# Minibinder mutations at the surface of a DUF2202 protein

The target is a DUF2202 domain-containing protein from Myxococcia.

Target sequence: MNTTHFRMFGLILLGGLWFTVSACGSPGTLTQEVQEAMKEALLDEYKAEATYNKIIAKFGPTDPFSNIMGAETKHSTSLEKMYDTYQLTPPDNPYKDDDSSLPDFASVKEACEGGVQAEIANIAIYDRWLKMELPDNIKTVFTSLRDASRDKHLPAFQKCAK

Starting minibinder: MEEDLDNFEKEFRQMKDEQLEDFAEVLLDLLQIANEDYDGANYEKYRKEVEEKRKILRAIQEIVAERKKKK

All structures and binding effects described here are computed, and none has been measured.

## Binder helix 2 and its flanking contacts

Round 1 introduces M15W/L27Y/L30T into the starting binder, the initial reference, and predicted affinity is much lower. The binder adopts a different pose, with W15 against target D136 where methionine lay against P27 and Y86. Binder Y27 and T30 both meet target T140, and position 30 loses target V141. Added aromatic bulk and a smaller, polar replacement for leucine may together disfavor the original fit.

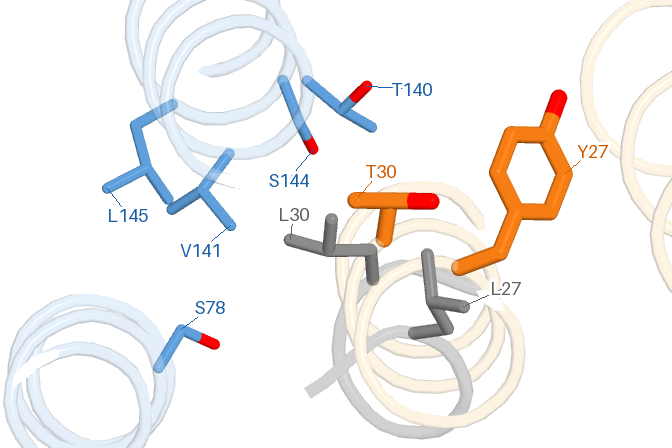
L30T and L27Y near target T140, V141 and S144, with old side chains in gray, new ones in orange and target residues in blue. The close-ups each come from a single predicted structure, whose polar contacts are dashed; the text goes by what most predictions agree on, which may be fewer bonds.

Round 2, F23Q/E36D/D39E, is predicted to impair binding severely. Binder Q23 hydrogen-bonds to target T85 and N137, but an amide probably covers the nonpolar target M82 less well than a phenyl ring. Although binder positions 36 and 39 stay acidic, their lengths change and their respective salt bridges to target K74 and K152 disappear.

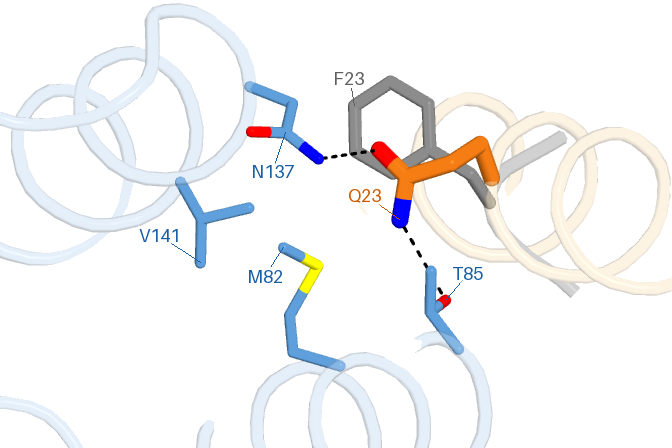
F23Q among target M82, T85, N137 and V141.

In round 3, E11M/D22T/Q32E/E36F leaves predicted affinity about the same and is not retained. Binder M11 trades hydrogen bonds to target Y86 and N137 for packing along P135, D136 and N137, while binder T22 adds contact with target K81. Binder F36 rests on target G70 and A71. Its lost salt bridge to target K74 may be offset by new ones from binder E32 and D29.

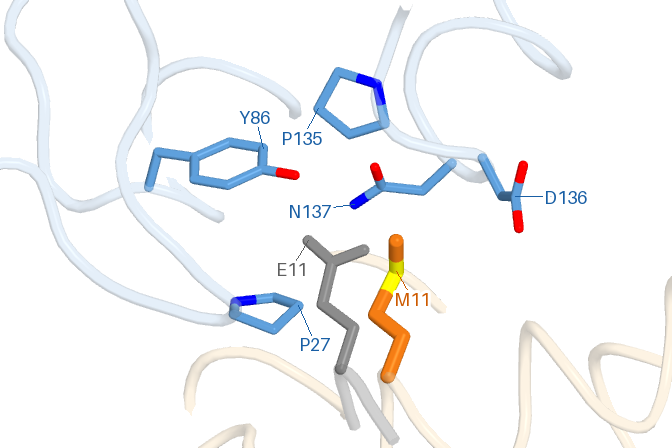
E11M beside target Y86, P135, D136 and N137.

Round 4 tests Q14I/Q19E/K45Q, which is expected to be a far weaker binder. In the reference, Q14 touches target P27, Q19 hydrogen-bonds to the target T85 backbone, and K45 pairs with target D147 and D151. The variant cannot be placed reliably, so any explanation is tentative, but glutamate lacks glutamine's hydrogen-bond donor and K45Q removes a complementary charge.

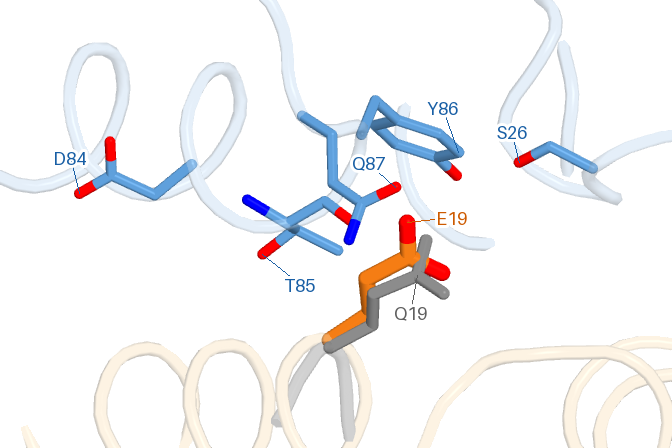
Q19E near target T85 and Q87, with the variant superimposed on the reference pose.

## The target surface around T85 and N137

Round 5, F8N/M15F/Q32E/D37E, is computed to be unfavorable. Binder F8 lay against target D136 and N137, whereas N8 only grazes D136. Binder F15 meets target G28 and Y86, E32 pairs with target K74, and E37 hydrogen-bonds to target H153. Reduced packing at position 8 may outweigh these additions.

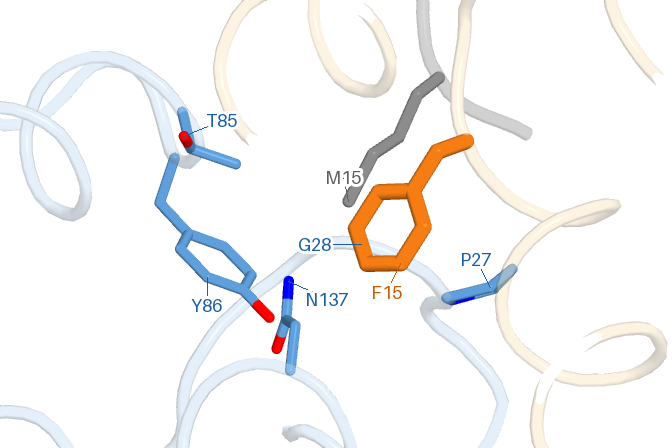
M15F near target P27, G28 and Y86.

Round 6, M15F/D22S/D37E, is predicted to improve binding and becomes the reference. Where aspartate simply rested against target D84 and T85, binder S22 also hydrogen-bonds to T85 and to the K81 and T85 backbones. A small, neutral hydroxyl plausibly suits this spot better than a carboxylate beside target D84. Binder F15 covers target G28, T85 and Y86, and E37 again reaches target H153. Since M15F and D37E also appear in round 5, the difference lies in adding D22S, keeping F8 and Q32, or both.

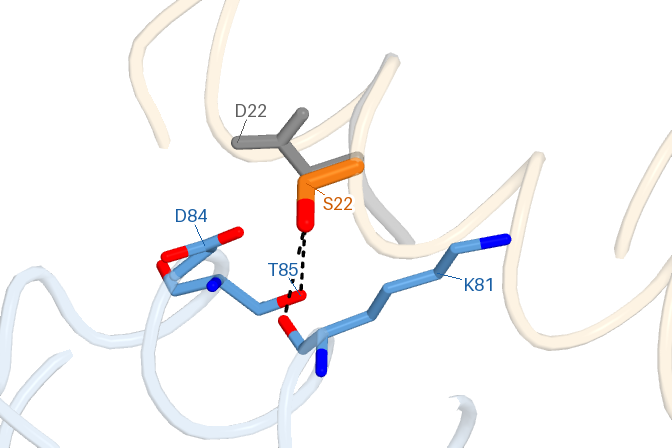
D22S beside target K81, D84 and T85.

With F8Q/E11L/V64L in round 7, predicted binding is essentially unchanged, and the reference stands. Binder Q8 stays against target D136 and hydrogen-bonds to T140, which may compensate for the missing ring. Binder L11 contacts target N137 without glutamate's hydrogen bonds. Position 64 has no stable target contact in either design.

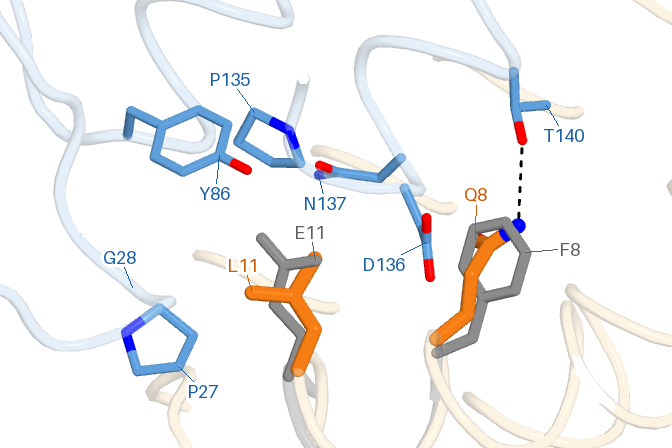
E11L and F8Q near target D136, N137 and T140.

Round 8 brings E11P/Q19Y/E25M/V26I, a variant far inferior by the score. The pose shifts, and binder Y19 engages target N137 instead of T85 and Q87. Binder P11 and M25 make no lasting contact, and I26 only brushes the surface. Proline may disturb binder helix 1 and tyrosine may not fit the glutamine site, but these effects cannot be separated.

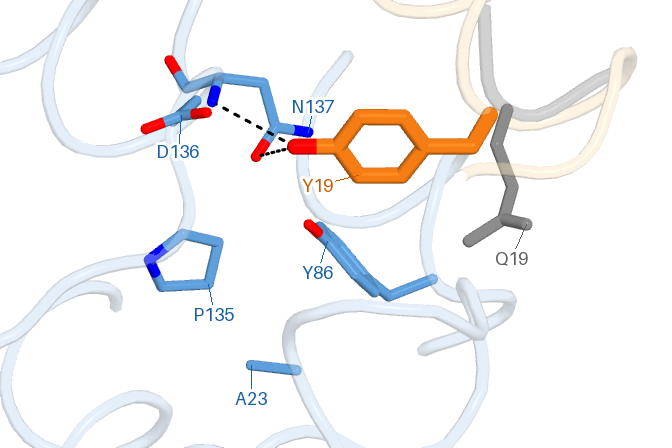
Q19Y near target Y86 and N137, with the old binder superimposed on the new pose.

For round 9, S22D/E25D/V26I/E37F, predicted affinity is much lower. Restoring aspartate at binder position 22 removes the serine's hydrogen bonds, and F37 keeps target K152 but loses the bond to H153. Binder D25 and I26 retain their packing partners, so the missing hydrogen bonds offer the likelier explanation.

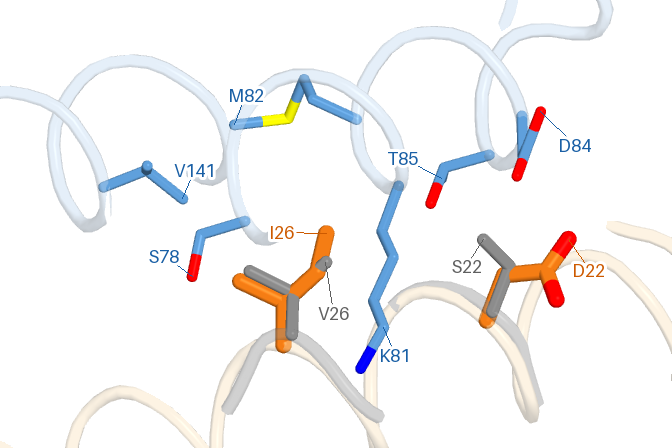
V26I and S22D near target K81, M82, D84 and T85.

Round 10 applies F15M/S22R/E25K/K53I and is computed to be strongly unfavorable. Binder R22 gains a salt bridge and a backbone hydrogen bond with target D84, but gives up the serine's bonds to K81 and T85. Binder M15 makes only glancing contacts, K25 leaves target K81, perhaps through charge repulsion, and I53 cannot hydrogen-bond to target S144. The new ion pair apparently does not repay these losses.

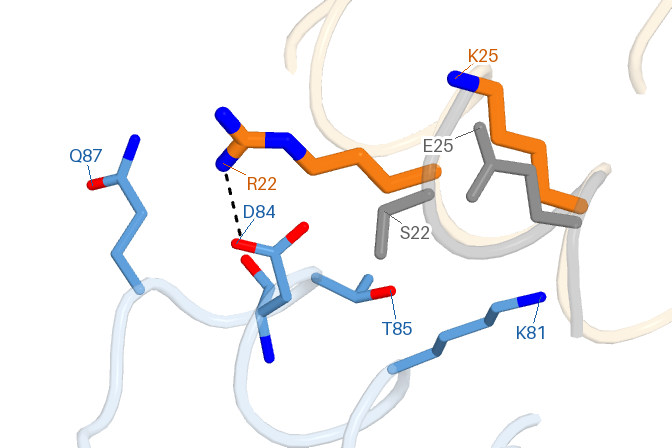
S22R and E25K near target K81, D84 and T85.

Round 11 applies N7R/E11L/E18S/D29L, giving higher predicted affinity and a new reference. Binder R7 forms a salt bridge with target D136, which asparagine scarcely reached. Binder L29 surrenders its salt bridge to target K81 but lies along K74, T77 and K81, plausibly against their nonpolar portions, while binder E25 takes over the charge pairing. Binder L11 again contacts target N137, and S18 skims target Q87. The gain may reflect these new charge and packing contacts, although no mutation is tested alone.

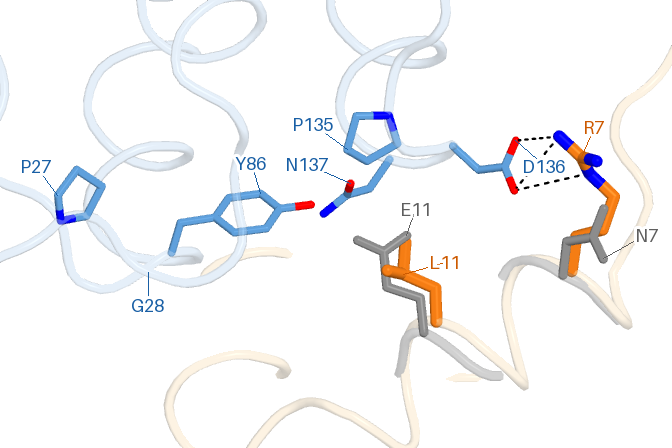
E11L and N7R near target Y86, D136 and N137.

## Along the target helix from K74 to Y86

Round 12, F23M/I33E/K53F, is expected to be a much weaker binder. Binder I33 sat against target K74, whereas E33 makes only marginal contact despite its complementary charge. Binder F53 exchanges the hydrogen bond to target S144 for contact with T140. M23 keeps the phenylalanine's partners, yet neighboring binder S22 loses its hydrogen bonds, suggesting that the disruption spreads beyond the mutated sites.

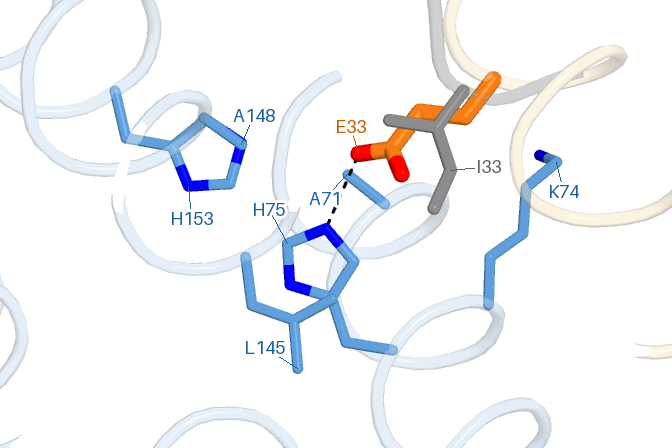
I33E among target A71, K74, H75, A148 and H153.

In round 13, S22K/E25Y/E36Q is predicted to impair binding greatly. No dependable model of the complex emerges. The mutations remove the serine hydroxyl and the acids paired with target K81 and K74, so the binder probably complements this lysine-bearing helix less well.

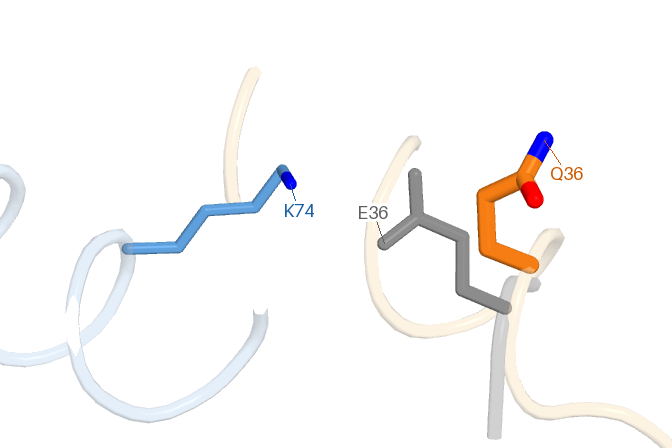
E36Q beside target K74, with the variant overlaid on the reference pose.

Round 14 combines R7W/F15E/F23M and is far inferior by the score. Its placement is uncertain, leaving only the old contacts to interpret. Tryptophan cannot reproduce the salt bridge to target D136, and glutamate puts a charge where a ring covered target T85 and Y86. F23M again accompanies a predicted loss, though its own share is unknown.

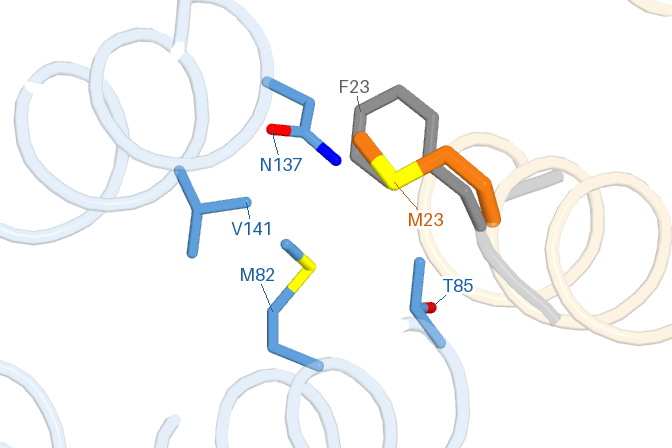
F23M near target M82, T85 and N137, with the variant overlaid on the reference pose.

## The target V141 patch and Q87 edge

Round 15, E3V/K16R/L30A/I56M, is computed to be highly unfavorable. Binder L30 covered target V141 and S144, but alanine holds neither. Binder R16 gains a hydrogen bond to target Q87, M56 meets target D136 and T140, and position 3 stays unengaged. As in round 1, shortening L30 may leave the V141 patch poorly filled, although binder F8, F15 and Q19 also lose some packing.

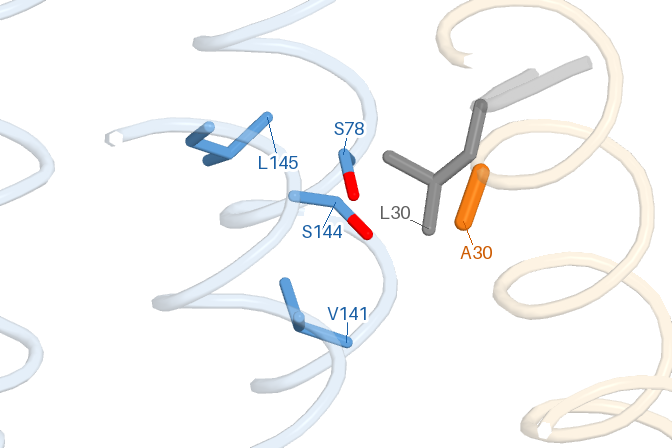
L30A facing target V141, S144 and L145.

With E3D/K16R/Q19L/I33V in round 16, predicted affinity is far lower. The new contacts cannot be assigned with confidence. Leucine cannot supply the hydrogen bond from binder Q19 to the target T85 backbone, and valine offers less reach toward target K74 than isoleucine. Either change could contribute.

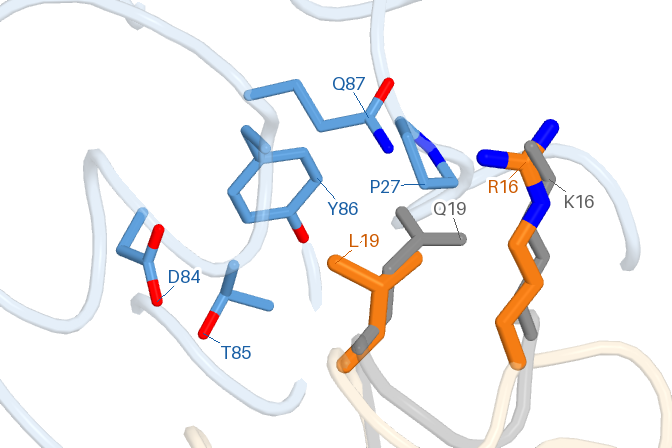
Q19L and K16R near target T85, Y86 and Q87.

Round 17 tests E25Q/V26N/K53F, which is predicted to impair binding sharply. Without a trustworthy pose, the cause remains conjectural. The mutations neutralize the partner of target K81, put a polar amide where valine met target M82, and remove the hydrogen-bond donor to target S144.

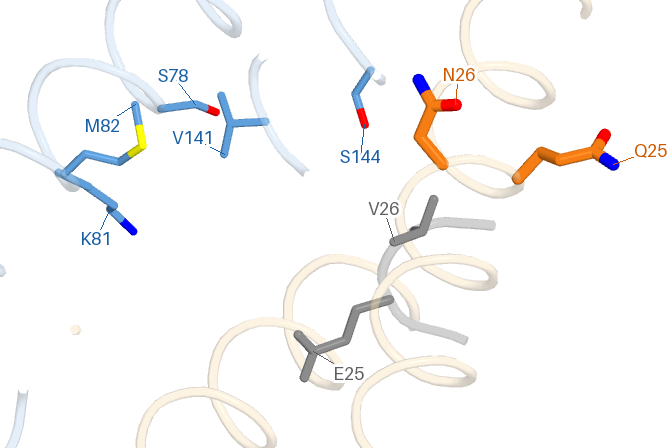
V26N and E25Q near target S78, K81 and M82.

## The whole interface

The best design by the score is the round 11 variant. It carries N7R/E11L/M15F/E18S/D22S/D29L/D37E and is expected to be a stronger binder than the starting design.

Final sequence: MEEDLDRFEKLFRQFKDSQLESFAEVLLLLLQIANEEYDGANYEKYRKEVEEKRKILRAIQEIVAERKKKK

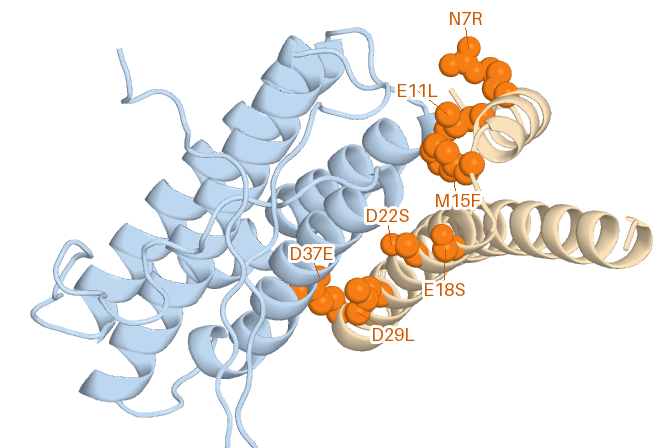
The final complex, with the target in pale blue, the binder in pale orange and side chains that differ from the start as orange spheres.

The predictions favor a nonpolar stripe on binder helix 2: F23 and V26 against target M82, L30 against target V141, and L29 and I33 along target K74. Beside it, they favor neutral hydrogen-bond donors, with binder Q19 and the small S22 engaging target T85, and an aromatic F15 near target Y86.

Around the rim, the preferred design matches charges. Binder R7 and K45 face target D136 and D151, respectively, while binder acids at 25, 36, 37 and 39 meet target K81, K74, K152 and H153. Binder positions 8, 11 and 36 appear more adaptable when replacement contacts form.

Because the mutations come in groups, these preferences are inferences. The predictions argue against shortening or adding polarity to binder positions 23, 26, 30 and 33, charging position 22, replacing Q19, E25 or K53, and placing proline in helix 1. They favor adding peripheral contacts while the central packing and the hydrogen bonds around target T85 stay intact.